# Antibody substitutions against a Cro/CI family regulator

An arginine in one of the target's loops stands out at this site, because both chains of the starting antibody meet it. The target is a Cro/CI family transcriptional regulator from Halieaceae, possibly a single domain of it, and the binder is an antibody Fv. All structures and binding effects described here were computed, not measured in a laboratory.

Target sequence: MSVDEVIRYFGNNASAAARALNTTPHNIYRWRREGQVPRGRQYELHLKTRGELQADGFDPDADYLAIGRTLAQ

Starting design: VH: EVQLVESGGGLVQPGGSLRLSCAASGFTFDSYSMHWVRQAPGKGLEWVASISFSSGSTSYADSVKGRFTISADTSKNTAYLQMNSLRAEDTAVYYCARREVNVIGGIVSLTLGYWGQGTLVTVSS VL: DIQMTQSPSSLSASVGDRVTITCRASQSNIFSDLAWYQQKPGKAPKLLIYSATTLQSGVPSRFSGSRSGTDFTLTISSLQPEDFATYYCQQNSGYSRWTFGQGTKVELK

Co-folded model of the target and the binder:
Amino acid sequence: MSVDEVIRYFGNNASAAARALNTTPHNIYRWRREGQVPRGRQYELHLKTRGELQADGFDPDADYLAIGRTLAQ
Amino acid sequence: EVQLVESGGGLVQPGGSLRLSCAASGFTFDSYSMHWVRQAPGKGLEWVASISFSSGSTSYADSVKGRFTISADTSKNTAYLQMNSLRAEDTAVYYCARREVNVIGGIVSLTLGYWGQGTLVTVSS
Amino acid sequence: DIQMTQSPSSLSASVGDRVTITCRASQSNIFSDLAWYQQKPGKAPKLLIYSATTLQSGVPSRFSGSRSGTDFTLTISSLQPEDFATYYCQQNSGYSRWTFGQGTKVELK
Repeated sequence: MSVDEVIRYFGNNASAAARALNTTPHNIYRWRREGQVPRGRQYELHLKTRGELQADGFDPDADYLAIGRTLAQ
Repeated sequence: EVQLVESGGGLVQPGGSLRLSCAASGFTFDSYSMHWVRQAPGKGLEWVASISFSSGSTSYADSVKGRFTISADTSKNTAYLQMNSLRAEDTAVYYCARREVNVIGGIVSLTLGYWGQGTLVTVSS
Repeated sequence: DIQMTQSPSSLSASVGDRVTITCRASQSNIFSDLAWYQQKPGKAPKLLIYSATTLQSGVPSRFSGSRSGTDFTLTISSLQPEDFATYYCQQNSGYSRWTFGQGTKVELK
């Protein structure tokens, strides 16, 4: 997923995206400048959006988060 | 006002194909996803497929995977369900629904907040 | 996939009755990721409640939702003639599939 996809997913609203991750809009814009959603945040979003946003290089056979399992925090 | 209108249902023989359309109005597609949900006569609701407009990602129920394809044409505000190799058990009213995202206290809630009227697909010899 | 079991499958009630419908999840990890829908004959479902307890905009306040562990409850505090319908719970906390309960038909006696 790209940072722009994340912002779009949450209604073109970086504050909503930040709330979903318990972070700040400042961090969302920093990721946009850096060109990447951090890898751990990609998996967190993959989980929270039930796969509507997908982590880059997601492999359901290799990634233990894919099939009904959650590390919910 | 958000509106969803399904079309393309009808009578088809087993092994046949049909393409359903969901024409949408009253919103821009880029931050939503569209779902297809079906209901066999006298039965409950069954989720079929989804497409995210923000990422283009798709998902399918096991009962339709490999036979059905969900797609969208955002220039026409329309989602599609291509149904191939149809079976008698695919007989149902097919609804399209827009997925809503609500974020409350770090919790992301996904629901089907807007639904079309449905279109009937009958698979019979 | 997470199975949702509704009870009862049907009930008959009078106008003014308090009606309670229960939905039980097959797994404990769905938390509050549950919605309730109302469907009248020949109509599309209508969202009533999301996040187990949050009332959708425009839904009358006589509808409410609650959660206790894996048991979710829809309550109609005073049944009205327009409330006879079939009610479905729905979960989407699993990674792959949206699942509905089998439905509860509320018939006006």

H: and L: mark the binder's heavy and light chains, and residues without a prefix belong to the target. Numbering is sequential along each chain.

That arginine, Arg50, formed a salt bridge with L:Asp33 and lay against H:Leu110. Nearby, Glu52 paired with H:Arg99, while valines in CDR-H3 covered Tyr9, Phe10 and Ala20 on the target's helices. Each candidate was made from the working design, the best one so far, and compared with it.

## H:Ser55Arg

H:Ser55, in CDR-H2, hydrogen-bonded to the backbone of Glu52. The binder bearing arginine here was predicted to perform like the working design, which stayed as it was.

The arginine only grazed Met1 and Glu5, and H:Asp30 lost its packing on Arg8. The serine's bond appeared dispensable, but the added positive charge found no firm partner.

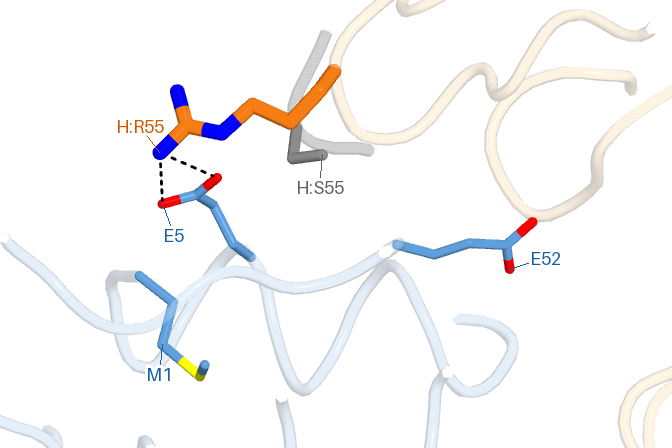
H:Ser55Arg near Met1, Glu5 and Glu52, with the old side chain in gray, the new one in orange and target residues in blue. These views use one predicted model apiece and draw its polar contacts as dashes; a bond that most other predictions lack is treated as absent in the text.

## H:Leu110Gly

H:Leu110, in CDR-H3, packed against Arg50. The predicted effect of glycine on affinity was detrimental, and the leucine stayed.

The candidate could not be placed reliably on the target. Removing the side chain may have left Arg50 unsupported or made the loop too flexible.

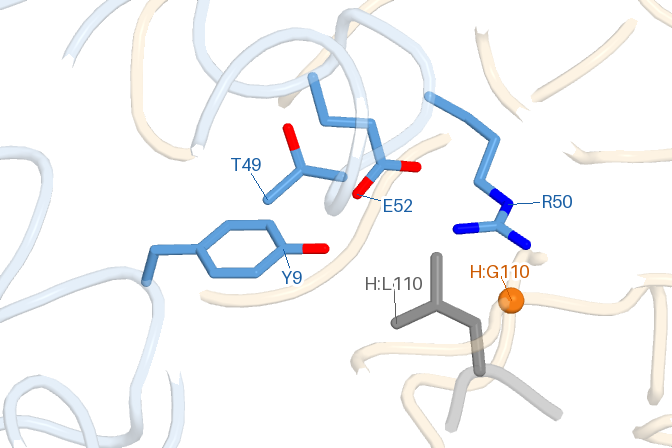
H:Leu110Gly beside Tyr9, Thr49, Arg50 and Glu52.

## L:Gly94Met

L:Gly94, in CDR-L3, made only glancing contact with Arg50. With methionine there, the modelled hold on the target was stronger, and this candidate became the working design.

L:Met94 packed on Leu47. Elsewhere, H:Ser57 gained a hydrogen bond to the Gly51 backbone and H:Asp30 stopped packing on Arg8. A flexible, nonpolar side chain probably helped by covering hydrophobic surface that glycine could not reach.

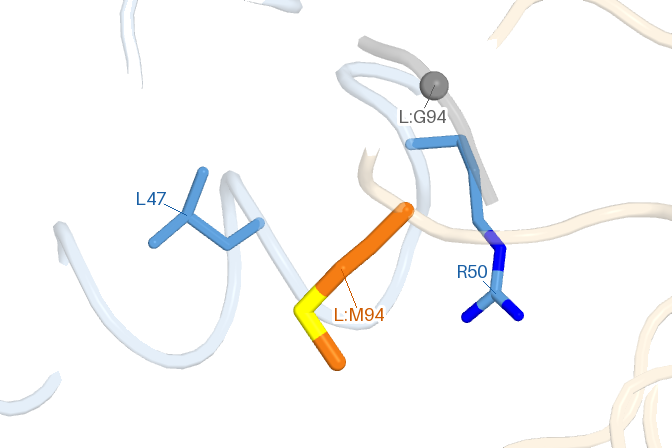
L:Gly94Met with Leu47 and Arg50.

## H:Ser54Phe + H:Gly106Ile

H:Ser54, in CDR-H2, brushed Glu5, Tyr9, Glu52 and Leu53, while H:Gly106, in CDR-H3, hydrogen-bonded to Lys48 through its backbone. The pair was predicted to help binding, and both substitutions were carried forward.

H:Phe54 packed on Arg8 and Tyr9, and H:Ile106 kept the Lys48 bond while adding contact with Asn22. The H:Asp30 backbone also bonded to Arg8. Aromatic rings sit well against arginine and tyrosine, and both larger residues plausibly buried more surface, though their shares could not be separated.

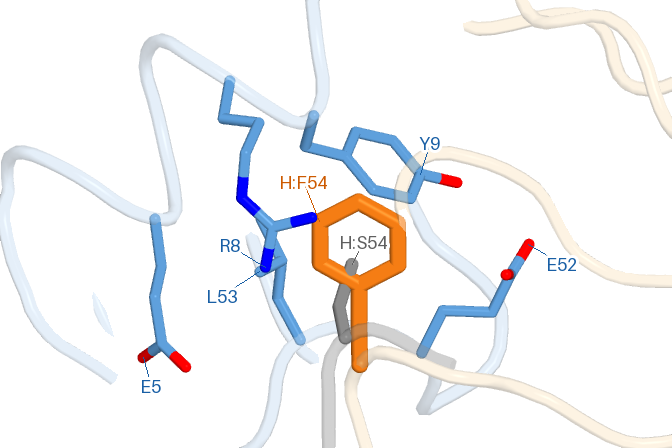
H:Ser54Phe among Glu5, Arg8, Tyr9, Glu52 and Leu53.

## H:Ser33Thr + H:Ser55Asp

H:Ser33, in CDR-H1, hydrogen-bonded to Glu52. H:Ser55 shared a backbone bond with the same residue and rested on Gln54. This candidate's computed engagement with the target faded sharply, so both serines were retained.

No trustworthy binding pose emerged. Aspartate may have been repelled by Glu52 and Glu5, or threonine's extra methyl group may have crowded the bond to Glu52.

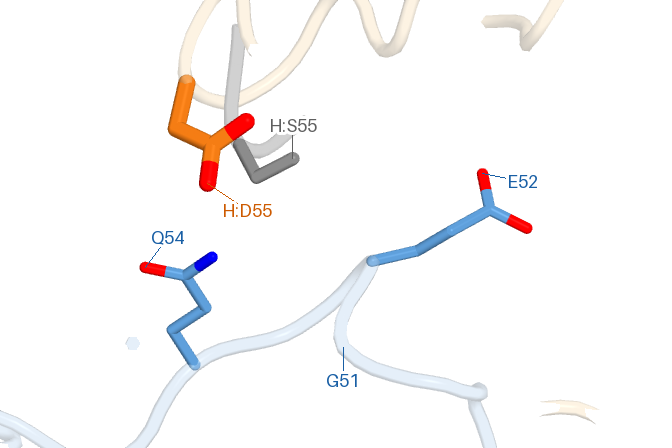
H:Ser55Asp laid onto the earlier design's pose, near Gly51, Glu52 and Gln54.

## H:Val101Tyr

H:Val101, in CDR-H3, sat against Tyr9 and Phe10. The binder bearing tyrosine was predicted to underperform the working design by a wide margin, and it was set aside.

Its position on the target was uncertain. Valine probably fitted a tight space against the two target rings, leaving no room for another.

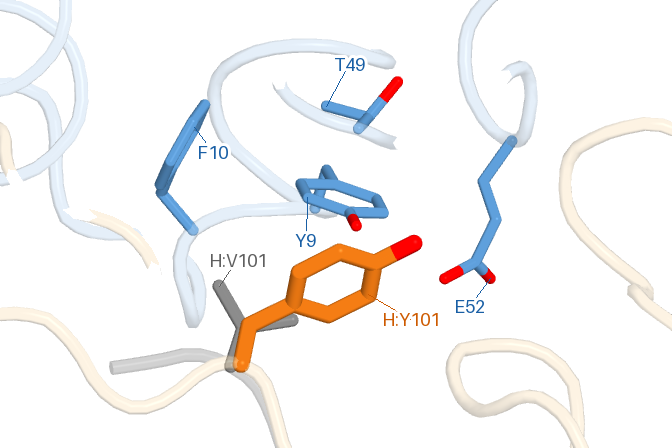
H:Val101Tyr laid onto the earlier design's pose, beside Tyr9, Phe10, Thr49 and Glu52.

## H:Phe29Asp + H:Ile106Gly

H:Phe29, in CDR-H1, had no lasting target contact, whereas H:Ile106 packed on Asn22 and bonded to Lys48. The expected effect on affinity was detrimental, and neither substitution was kept.

H:Gly106 held the Lys48 bond and added a backbone bond with Arg19, but the Asn22 packing disappeared, as did the bond from H:Asp30 to Arg8. H:Asp29 remained off the target. Phenylalanine at this position usually anchors CDR-H1 in the antibody core, so a charge there may have mattered as much as losing the isoleucine.

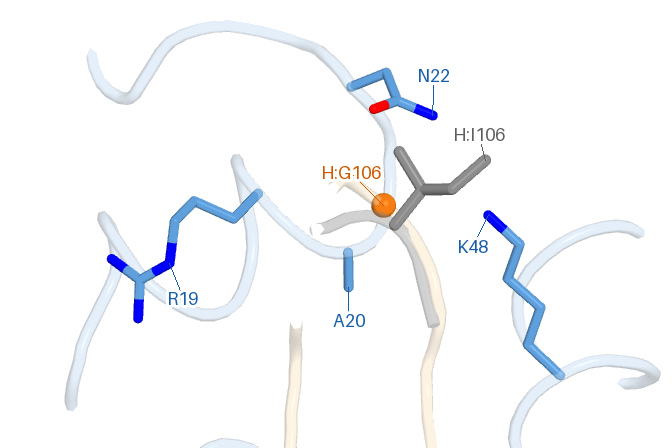
H:Ile106Gly with Arg19, Ala20, Asn22 and Lys48.

## H:Leu110Thr

H:Leu110 still lay against Arg50. In the threonine variant, the predicted hold on the target was essentially unchanged, so the working design kept leucine.

H:Thr110 touched Tyr9 and Arg50 only lightly. Taken with the glycine result, this suggested that the position needed some side chain, perhaps to shape the loop, but not necessarily a large hydrophobic one.

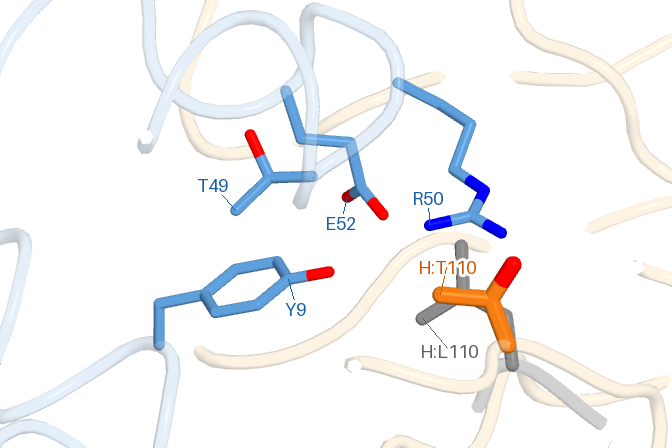
H:Leu110Thr near Tyr9, Thr49, Arg50 and Glu52.

## L:Ile30Arg

L:Ile30, in CDR-L1, made no consistent contact with the target. Arginine was predicted to help binding, and it joined the working design.

L:Arg30 did not settle on the target either. However, its neighbour L:Phe31 now packed on Leu47 and Lys48 and made a backbone bond to Arg50, while L:Asn92 lost its own bond to that arginine. The benefit was probably indirect, arising from a repositioned CDR-L1.

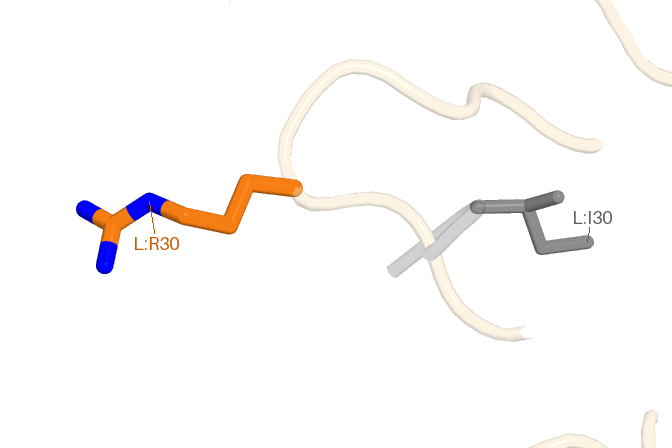
L:Ile30Arg, with the old binder laid onto the new pose and no target residue close enough to draw.

## H:Ser55Tyr + L:Tyr95Thr

H:Ser55 bonded to the backbones of Gly51 and Glu52 and packed on Gln54, while L:Tyr95, in CDR-L3, rested on Gly68. Modelled engagement with the target remained steady, and the pair was not adopted.

H:Tyr55 hydrogen-bonded to Glu5 and packed on Glu5, Leu53 and Gln54, whereas L:Thr95 merely skimmed Arg50 and Tyr64. H:Phe54 also reached Glu5, and the L:Ser93 backbone bonded to Arg50. The new contacts may simply have offset those surrendered.

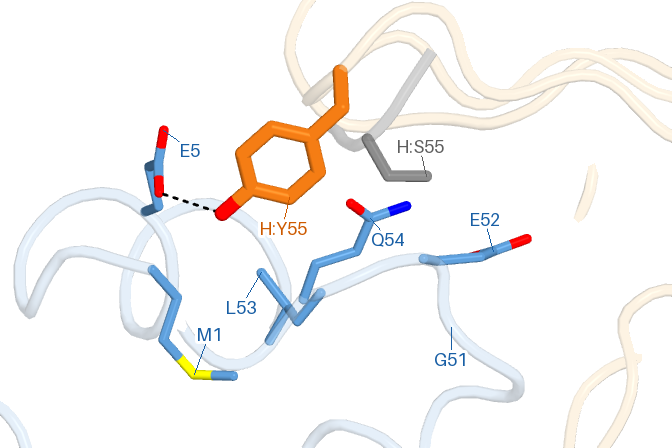
H:Ser55Tyr among Met1, Glu5, Gly51, Glu52, Leu53 and Gln54.

## H:Leu110Thr + L:Leu34Phe

H:Leu110 packed on Arg50, and L:Leu34, in CDR-L1, had no stable target contact. The binder bearing both substitutions was predicted to outperform the working design and replaced it.

This time H:Thr110 hydrogen-bonded to Arg50, while L:Phe34 stayed off the target. H:Val103 gained packing on Ala16 and L:Asn29 on Leu71, although H:Ser52 let go of Glu52 and H:Ser55 of Gly51. Threonine alone had been neutral in an earlier background, so its new bond may have depended on L:Phe34 or L:Arg30 adjusting the surrounding loops.

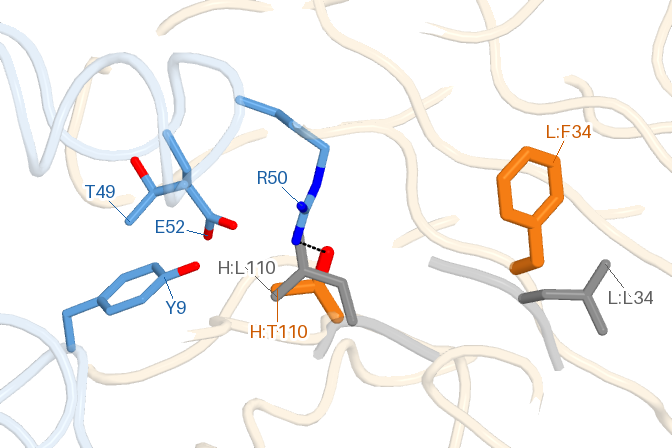
H:Leu110Thr + L:Leu34Phe, shown with Tyr9, Thr49, Arg50 and Glu52.

## L:Phe31Val + L:Met94Gln

L:Phe31 covered Leu47, Lys48 and Leu71 and bonded to Arg50 through its backbone. L:Met94 packed on His46, Arg50 and Leu71. The computed effect on affinity was detrimental, so both residues were left in place.

L:Val31 lost steady contact, while L:Gln94 bonded to the Leu47 backbone and packed on Arg50 and Ile67. L:Ser32 gained a bond to Arg50 and H:Phe54 one to Arg8, but the recently added packing on Ala16 and Leu71 vanished. The new polar contacts apparently could not replace the nonpolar cover over the two leucines.

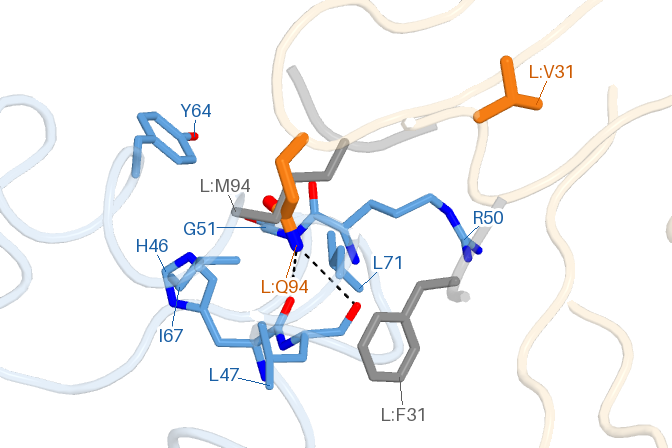
L:Phe31Val + L:Met94Gln, shown with His46, Leu47, Arg50, Ile67 and Leu71.

## H:Val103Gly

H:Val103, in CDR-H3, nestled among Phe10, Ala16, Arg19 and Ala20. In the glycine variant, the predicted hold on the target was much weaker, and the valine was kept.

H:Gly103 made no persistent contact. H:Ile104 moved onto Ala20 and H:Val108 gained contacts with Lys48 and Thr49, but H:Ile106 lost Asn22 and Lys48, and H:Arg99 stopped packing on Glu52. The valine likely both filled a hydrophobic hollow and held the loop in register.

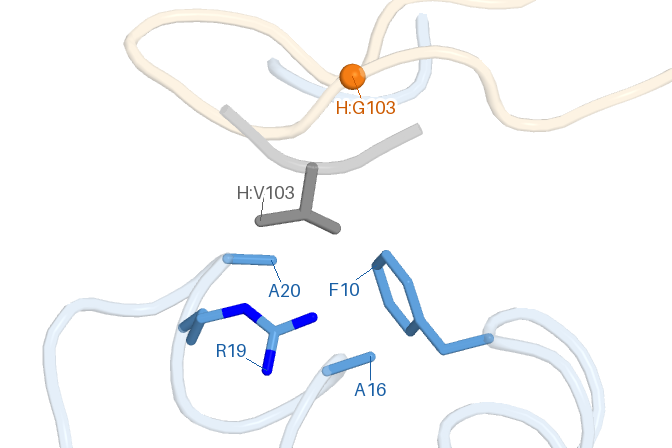
H:Val103Gly with Phe10, Ala16, Arg19 and Ala20.

## H:Ile106Tyr + H:Val108Trp

H:Ile106 packed on Asn22 and bonded to Lys48. H:Val108, also in CDR-H3, lay on Phe10 and Lys48, with a backbone bond to Arg50. The two aromatics were predicted to hinder binding severely and were discarded.

H:Trp108 kept the valine's contacts and extended to Ala20, Leu45 and Thr49, but H:Tyr106 only grazed Lys48 and Leu71. The bond from H:Thr110 to Arg50 was lost, along with packing by H:Arg99 on Glu52 and L:Asn29 on Leu71. The added bulk probably displaced neighbouring residues, outweighing the tryptophan's wider reach.

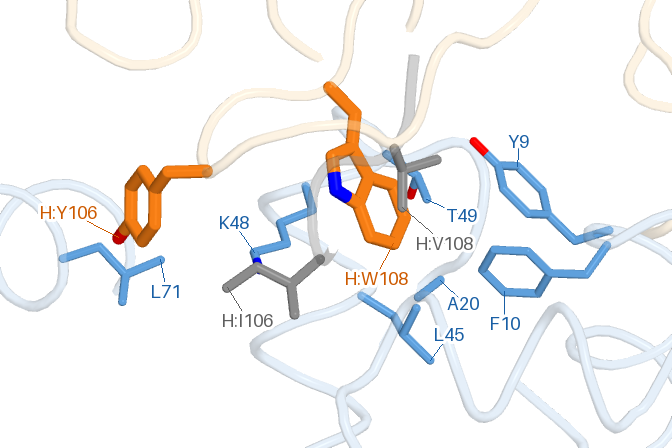
H:Ile106Tyr + H:Val108Trp, shown with Phe10, Ala20, Leu45, Lys48, Thr49 and Leu71.

## H:Phe54Leu + H:Val108Arg

H:Phe54 lay across Glu5, Arg8 and Tyr9, while H:Val108 touched Phe10, Lys48 and Arg50. Predicted engagement with the target fell steeply, and the working design stood.

No dependable pose was found. Arginine would have put a positive charge into a largely nonpolar spot beside Lys48 and Arg50, and leucine lacks phenylalanine's flat face. Either could have contributed.

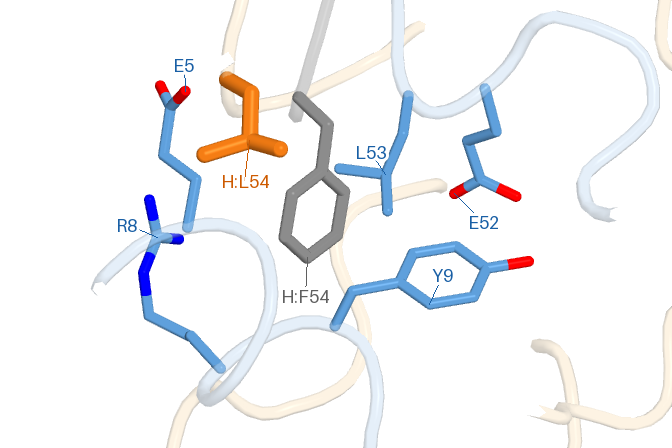
H:Phe54Leu laid onto the earlier design's pose, near Glu5, Arg8, Tyr9, Glu52 and Leu53.

## H:Asp30Arg + L:Tyr95Phe

H:Asp30, in CDR-H1, had only slight contact with Arg8, and L:Tyr95 packed on Leu71. The binder bearing this pair was predicted to perform like the working design, so neither substitution was taken up.

H:Arg30 made a backbone bond to Arg8 but brought two positive charges close together. L:Phe95 traded the Leu71 packing for a backbone bond with Arg50. Gains and losses may have cancelled.

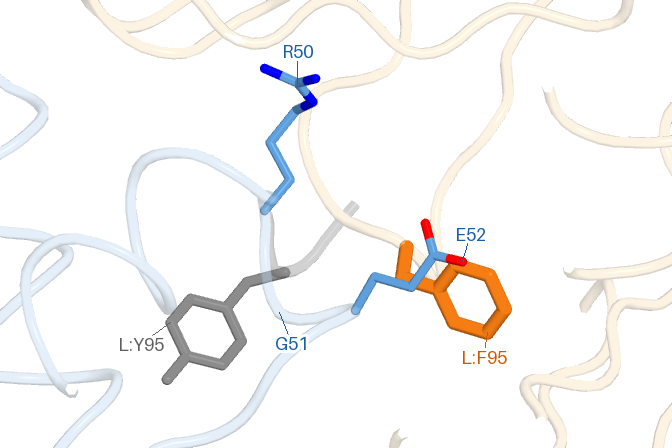
L:Tyr95Phe near Arg50, Gly51 and Glu52, with the old binder laid onto the new pose.

## The overall best design

The best design carried H:Ser54Phe + H:Gly106Ile + H:Leu110Thr + L:Ile30Arg + L:Leu34Phe + L:Gly94Met. It was predicted to bind far better than the start, with a confidently modelled interface.

Final design: VH: EVQLVESGGGLVQPGGSLRLSCAASGFTFDSYSMHWVRQAPGKGLEWVASISFFSGSTSYADSVKGRFTISADTSKNTAYLQMNSLRAEDTAVYYCARREVNVIGIIVSTTLGYWGQGTLVTVSS VL: DIQMTQSPSSLSASVGDRVTITCRASQSNRFSDFAWYQQKPGKAPKLLIYSATTLQSGVPSRFSGSRSGTDFTLTISSLQPEDFATYYCQQNSMYSRWTFGQGTKVELK

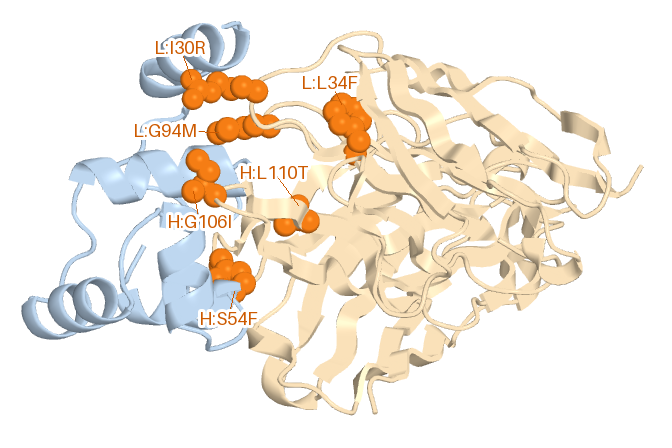
The whole final complex, with the target in pale blue, the binder in pale orange and side chains that differ from the start as orange spheres.

## What this target wants from a binder

The predictions favored polar partners for the target's charged loop. Arg50 was held by a salt bridge from L:Asp33, a hydrogen bond from H:Thr110 and backbone bonds from H:Val108 and L:Phe31. Glu52 was met by the positive H:Arg99 and the small hydroxyl side chain of H:Ser33.

Around that loop, they favored nonpolar side chains of matching size. Compact valines at H:101, H:103 and H:108 suited the surface around Phe10, with H:Ile106 alongside at Asn22. The best design placed an aromatic ring at H:54 over Arg8 and Tyr9, and covered the region from His46 to Lys48, along with Leu71, using L:Phe31 and L:Met94. Arginine at L:30 seemed to help without a steady contact of its own, while H:30, H:55 and L:95 tolerated some change without predicted gain.

The predictions argued against glycine at H:103 or H:110 and tyrosine at H:101. With less certainty, because the substitutions came in pairs, they also disfavored bulky aromatics at H:106 and H:108, positive charge at H:108, negative charge at H:55 or H:29, and smaller or more polar residues at L:31 and L:94.